Q: A tyrosine in a loop of the target, a DUF1857-domain-containing protein from Atheliaceae, meets this nanobody's framework. What holds it, and what surrounds it?

Target: MTKYSLSFTSPINPPQAYPPLSHTQVWNGLMRKCRRPQDFLGVLADCHILREDANGMKRILLFKPGMGPPSNQATEVLTFHGQTTIDILLVEAGNLMTQTISRGRGADELYLTYTFTGEFLDIAEGTAHALEKGRLLTSELDQVVPETIELIRAWVGIGEL

Starting nanobody: QVQLVESGGGLVQAGGSLRLSCAASGSIIGIIVMGWYRQAPGKQRELVAAIFSKEKDIYADSVKGRFTISRDNAKNTVYLQMNSLKPGDTAVYYCNLQRLIRGQPEYYWGQGTQVTVSS

Predicted structure:
Amino acid sequence: MTKYSLSFTSPINPPQAYPPLSHTQVWNGLMRKCRRPQDFLGVLADCHILREDANGMKRILLFKPGMGPPSNQATEVLTFHGQTTIDILLVEAGNLMTQTISRGRGADELYLTYTFTGEFLDIAEGTAHALEKGRLLTSELDQVVPETIELIRAWVGIGEL
Amino acid sequence: QVQLVESGGGLVQAGGSLRLSCAASGSIIGIIVMGWYRQAPGKQRELVAAIFSKEKDIYADSVKGRFTISRDNAKNTVYLQMNSLKPGDTAVYYCNLQRLIRGQPEYYWGQGTQVTVSS
């Protein structure tokens, strides 16, 4: 069994980014991702929302053929913490992803941080397989955060957020 | 450092077509998104179309069905095919590129190319 604990932070409004994003716009973009993750993630074909209220959501992710677990489905329970943090629990595996909007010192200085915590029973600790999995998770995390920000920026830019 | 050079603008009658090109030169590793923005006099710069590395294209509603964004990775060039042009499409069109270097985003803008659509 191998455990992973990884995080990545990307600036939301680095120099030359246009349009600049407000906290509310980023939050609304993350809510779109919660409701329509297939708009952000190419491995997904669809998403079926089982329930949603002000505090959270339960959803089923439907993967494109060959892109997900053997069942082509994943069940997630999401918890919304104000307009700051979203917890996403993968029910089948117990993996936890969190997404946090944080402020810096400047008026428009915002950051998006994703964290991943998970255990893989089928991956023996200290093996080449465990090292390669950690590398792949790190690489995916490093890409998904800035890509999420830029998709949100693009939808804000065309008036759909 | 990346440099973006737009070309293909000009005068065209309503209903006509133009193809804009934006060539990226310099260090071009890690491109996430390339896109086209436009700015008409007295208006804010607006996104027209963007193409992401994971085969996602985004279009403003006002251009859907008329404009097509595409990318030639071998030439590091993004194109905007603009069909059925309308006078409201008159603007300076800017190319934009975002890339990641060691997880840090960098944004680049071209100098712009004028598109003028006469009625």

A: That is target Y18, held by binder Y37, R45 and W109, with each chain numbered sequentially. CDR3 lies along the same loop, while all three CDRs meet a target helix bearing acidic E147 and E150, then nonpolar L151, A154, W155 and I158. These structures and all binding effects are predictions, not experimental findings.

Q: What does I58V+G103T do?

A: It is expected to hurt. In CDR2, the shorter valine keeps target A154 and I158 but loses W155. In CDR3, threonine gains contact with target F8, perhaps too little to compensate.

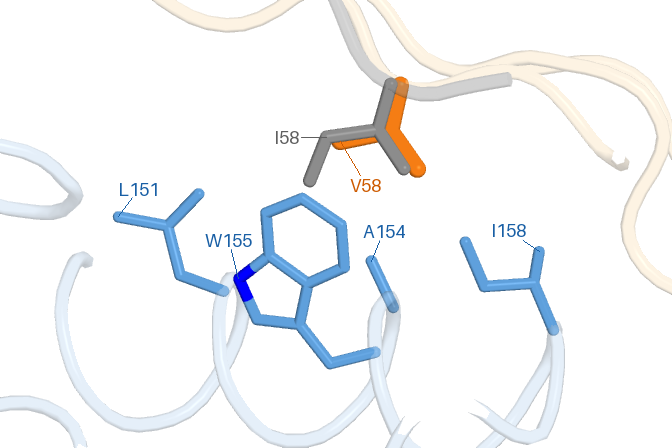
I58V beside target A154, W155 and I158, with the old side chain gray, the new one orange and target residues blue. The close-ups each come from a single predicted structure, whose polar contacts are dashed; some don't hold up in repeat predictions, and the text doesn't count them.

Q: And G30N+G103K?

A: This mutant is predicted to boost binding and becomes the running best. Glycine only grazes target F8, whereas lysine lies against it and forms a salt bridge with D142. That probably explains the gain, since CDR1 position 30 makes no lasting contact either way, though neither substitution appears alone.

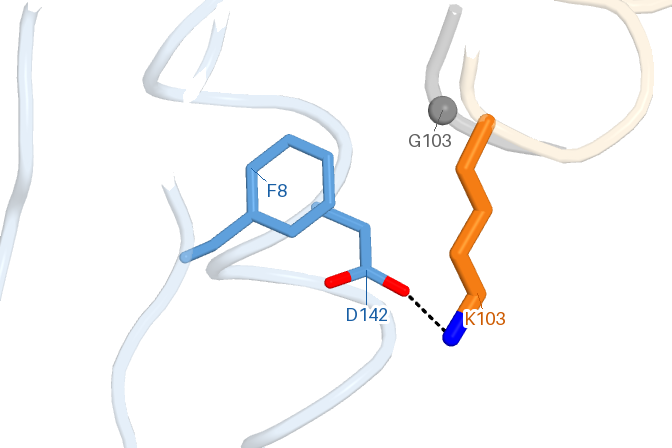
G103K with target F8 and D142.

Q: What about I32Y+F52A?

A: It is expected to hurt badly, leaving no reliable binding arrangement. Binder I32 in CDR1 normally touches target P146, E147 and E150, and F52 in CDR2 covers E150, L151 and A154. Tyrosine may crowd the helix, or alanine may leave a hollow.

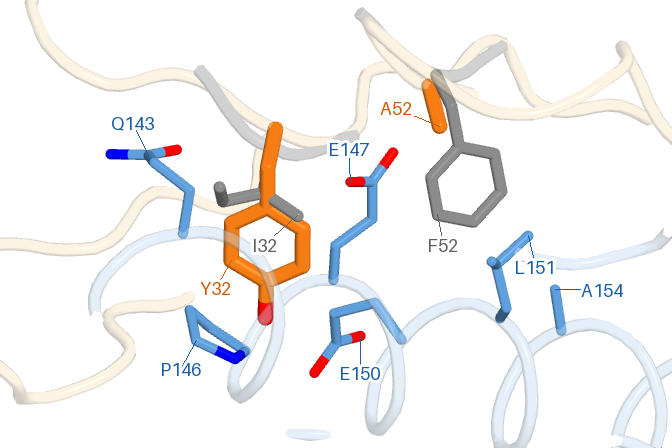
I32Y+F52A laid onto the earlier pose, near target P146, E147, E150, L151 and A154.

Q: How does I58S+L100K fare?

A: It is predicted to diminish binding sharply, and its placement is uncertain. Both substitutions put polar groups at nonpolar contacts: binder I58 against target A154, W155 and I158, and CDR3's L100 against target P146.

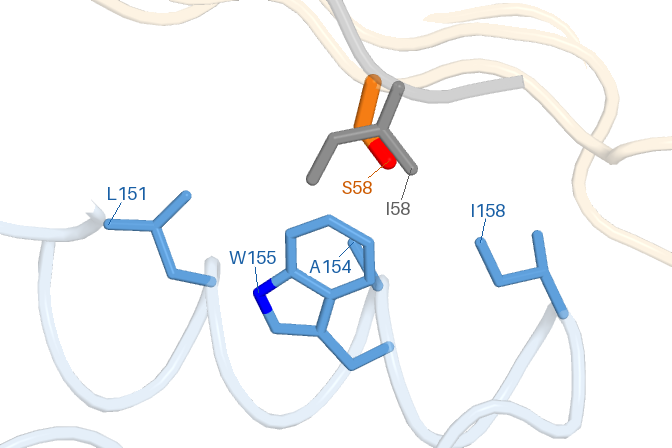
I58S near target A154, W155 and I158.

Q: And K54N+K103N+P105T?

A: This is expected to hurt greatly. Binder N103 keeps target F8 but loses the D142 salt bridge, and T105 gives up proline's fit against target P11 and P14. CDR2 position 54 is marginal before and after. Binder V33, K56 and W109 also lose contacts, suggesting a wider shift.

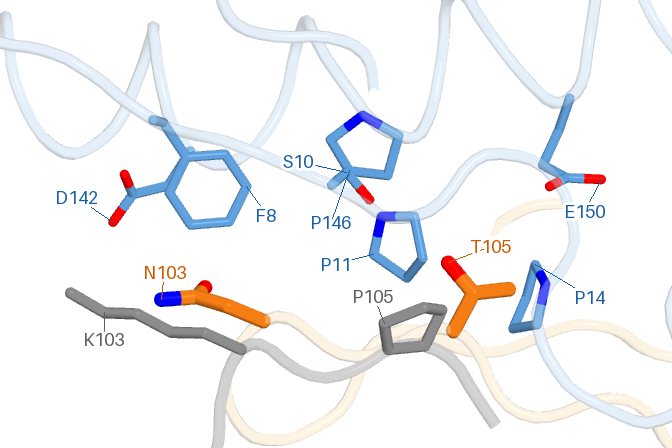
K103N+P105T with target F8, P11, P14 and D142.

Q: What does Q98S+Y107H do in CDR3?

A: The pair is expected to help and is carried forward. Serine still touches target E150. Histidine keeps target Q16, A17 and the E150 hydrogen bond, but loses P14 and the bond to R153. These contacts do not explain the gain.

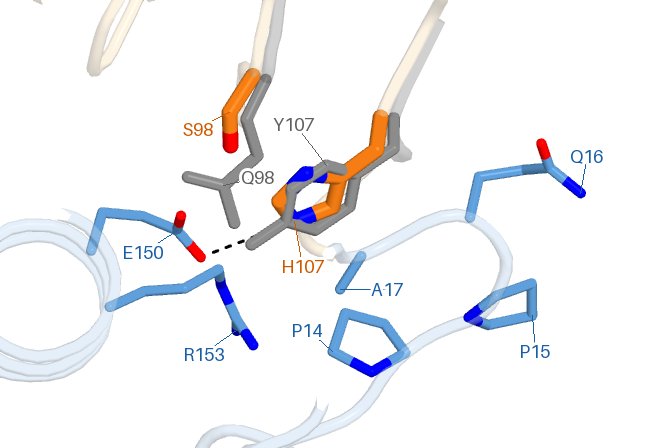
Q98S+Y107H with target P14, Q16, A17, E150 and R153.

Q: What about I32L+K54N+I58L?

A: Predicted binding hardly changes, so the running best stays. Binder L32 trades target E147 and E150 for P146, L58 trades I158 for A154, and position 54 remains unengaged. Binder N30 gains a hydrogen bond to target Q143. The exchanges may cancel out.

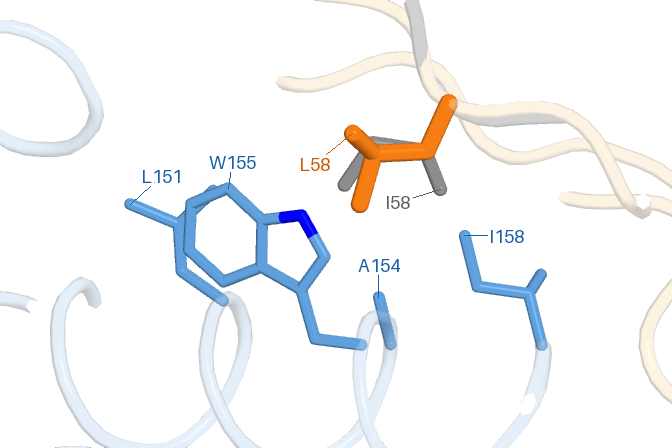
I58L beside target A154, W155 and I158.

Q: And R102N+P105T?

A: No clear effect is expected, and neither is kept. CDR3 position 102 has no stable contact either way, while threonine again loosens the hold on target P11 and P14. Binder K54 gains contact with target E147, but binder V33, K56 and K103 lose contacts, so the tie is hard to explain.

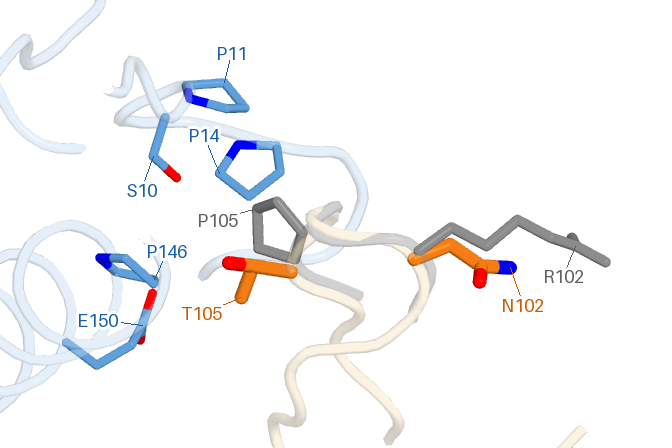
R102N+P105T with target P11, P14, P146 and E150.

Q: How does I32P+V33L fare in CDR1?

A: It is predicted to diminish binding greatly. Binder P32 keeps target E147 but loses E150, which L33 still touches. Proline may distort the loop, or leucine may crowd it.

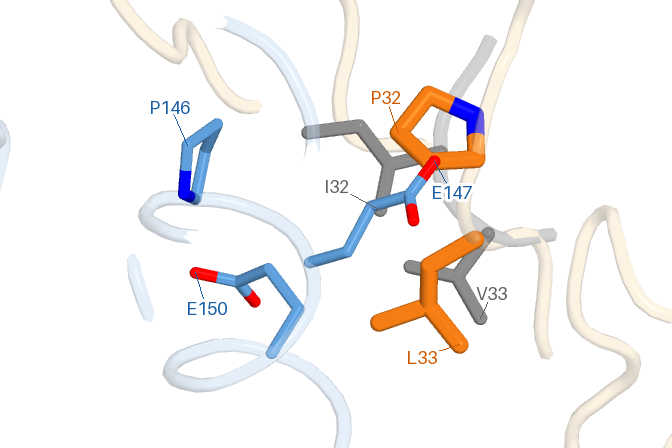
I32P+V33L with target P146, E147 and E150.

Q: What about I32W+F52D+I58A?

A: These are expected to hurt severely, and no dependable complex emerges. Aspartate replaces a ring with negative charge near target E150, alanine shortens the reach toward target W155, and tryptophan adds bulk beside the helix. Any could contribute.

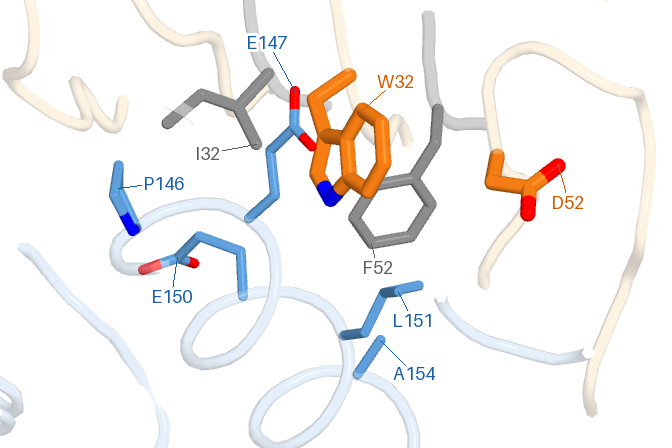
I32W+F52D near target E147, E150, L151 and A154.

Q: And V33N+I58Y+H107Y?

A: This mutant is predicted to diminish binding steeply. Binder Y107 recovers target P14 and R153, but N33 only brushes E150 and Y58 loses W155. Binder K56 also loses its hydrogen bond to the backbone of target D39. Poorer fit along the helix is a plausible cause.

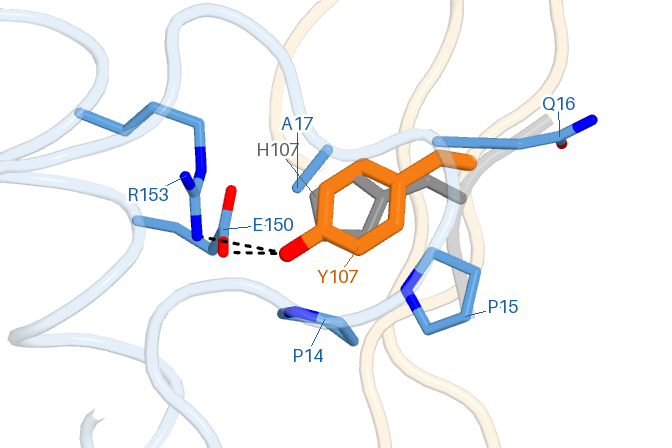
H107Y with target P14, Q16, A17, E150 and R153.

Q: What does F52Y+I58G do?

A: It is expected to hurt badly, with no trustworthy placement on the target. Glycine removes the side chain that meets target W155 and I158, and tyrosine may push a hydroxyl toward nonpolar L151 and A154.

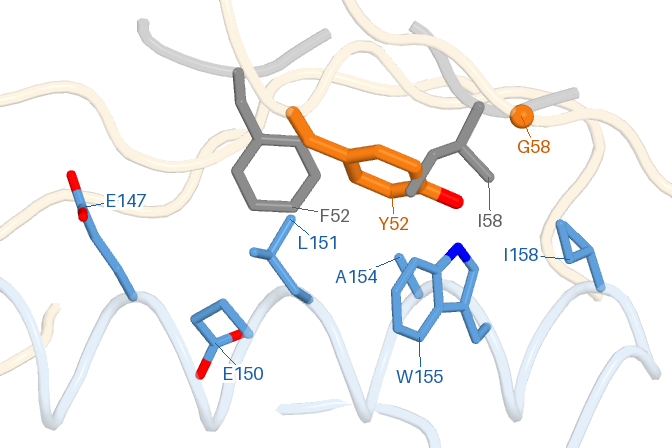
F52Y+I58G near target L151, A154, W155 and I158.

Q: And F52W+S98N?

A: The pair is predicted to diminish binding. Tryptophan keeps target L151 and A154 but loses E150, which binder position 98 touches either way. The larger ring may fit less well.

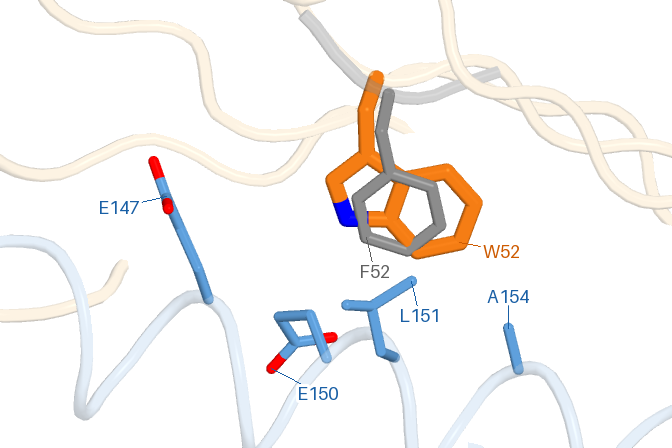
F52W with target E150, L151 and A154.

Q: How about F52I+I58Y?

A: Together they are expected to hurt greatly. Binder I52 retains only target L151, Y58 trades I158 for L151 while keeping W155, and V33 loses E150. Isoleucine may be a poor substitute for a flat ring across the helix.

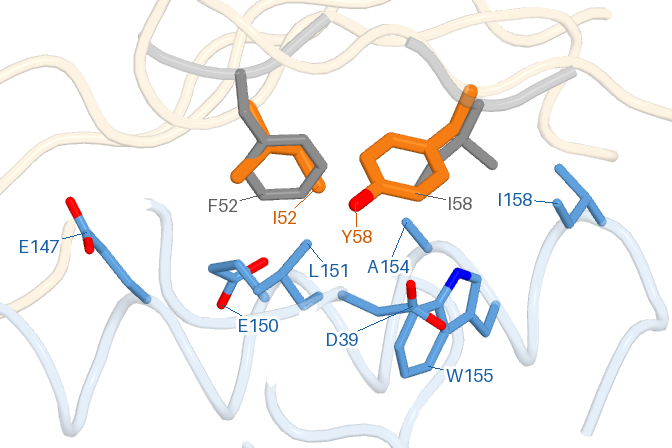
F52I+I58Y with target E150, L151, A154, W155 and I158.

Q: What about I58L+P105T?

A: Binding is predicted to stay about level, so the running best stands. Leucine holds target W155 and swaps I158 for A154, while threonine slips from P11 and P14. Binder L100 picks up target Q143, and binder V33, K56 and K103 lose contacts without evident cost.

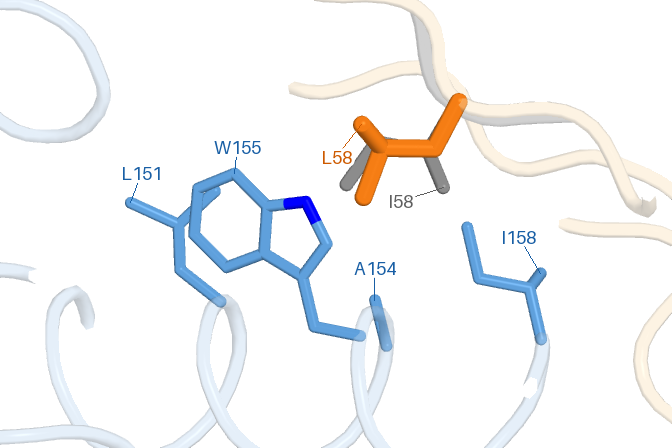
I58L with target L151, A154, W155 and I158.

Q: What does V33P+Y59S do?

A: It is expected to hurt. Binder position 33 still rests on target E150, and CDR2 position 59 only skims target I158 either way, so the contacts offer no explanation. Either substitution might disturb the nanobody's own shape.

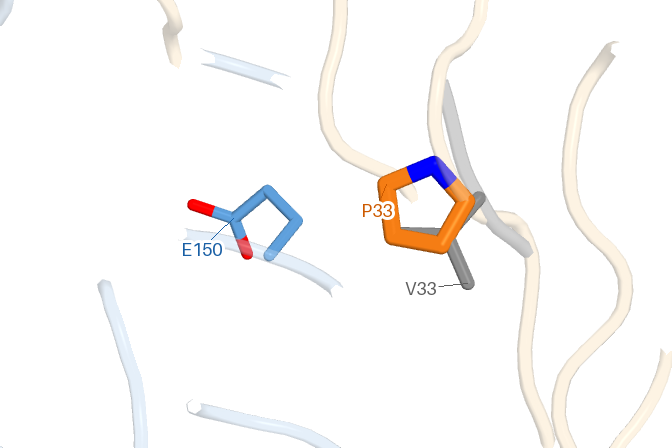
V33P beside target E150.

Q: And E55G+D57T+I58F in CDR2?

A: This mutant is predicted to boost binding and becomes the running best. Phenylalanine leaves target I158 but spans L151, A154 and W155, a nonpolar patch suited to a ring. Binder positions 55 and 57 make no lasting contact, though removing their negative charges may ease repulsion from the acidic helix. Binder K56 loses its bond to target D39. The credit cannot be divided among the substitutions.

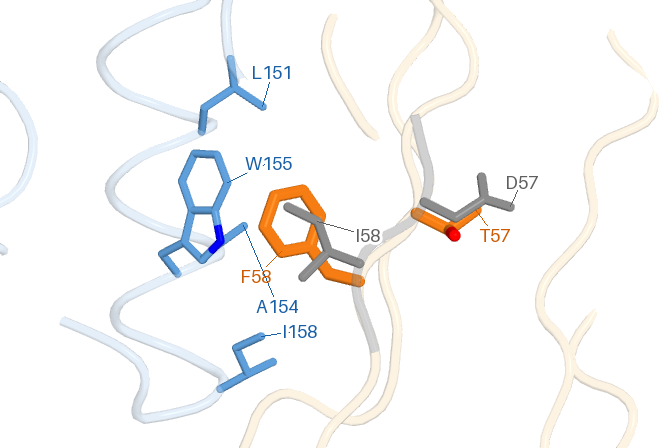
D57T+I58F with target L151, A154, W155 and I158.

Q: How does I32V+S98V+L100R fare?

A: Little change in binding is expected, and none is kept. Binder V32 holds target E147 and E150 but loses P146, V98 sits more firmly on E150, and R100 adds Q143 to its contact with P146. Binder K56 also reaches target L151. The gains and the loss may offset each other.

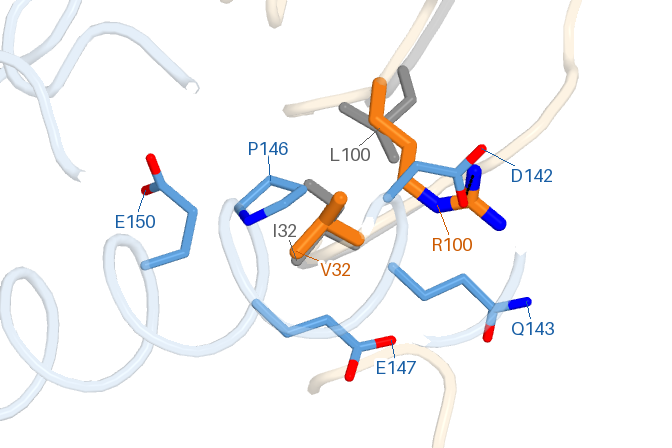
I32V+L100R with target Q143, P146, E147 and E150.

Q: Which design comes out best overall?

A: The one carrying G30N+E55G+D57T+I58F+Q98S+G103K+Y107H. It is predicted to bind far better than the starting nanobody, with a confidently modelled interface.

Final nanobody: QVQLVESGGGLVQAGGSLRLSCAASGSIINIIVMGWYRQAPGKQRELVAAIFSKGKTFYADSVKGRFTISRDNAKNTVYLQMNSLKPGDTAVYYCNLSRLIRKQPEHYWGQGTQVTVSS

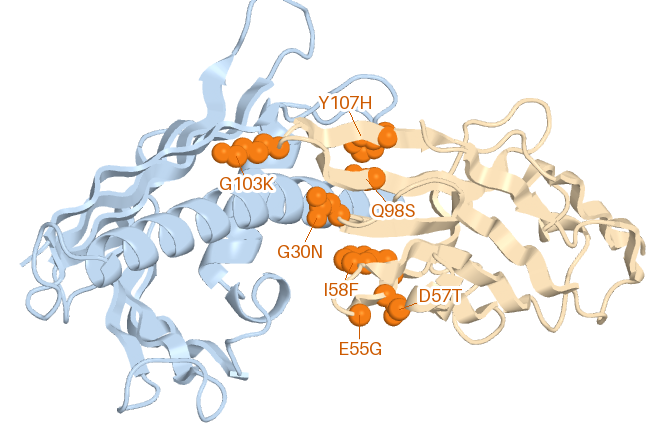
The final complex, with the target pale blue, the binder pale orange and side chains that differ from the start as orange spheres.

Q: What does this target want from a binder?

A: The predictions favor nonpolar cover for the helix, with binder F52 and F58 together spanning target L151, A154 and W155, and modest aliphatic side chains at binder 32 and 33 beside target E147 and E150. In CDR3 they favor a lysine at 103 that reaches target F8 and D142, and S98 together with H107, which hydrogen-bonds to target E150. The framework holds target Y18 through Y37, R45 and W109, meets the helix through L47 and pairs K64 with target E160, though no mutant probes these positions.

Every mutant that replaces binder F52 or V33, puts an aromatic residue or proline at 32, or puts a smaller residue or tyrosine at 58 is expected to hurt. Each carries several substitutions, so these are patterns to avoid rather than verdicts on single residues.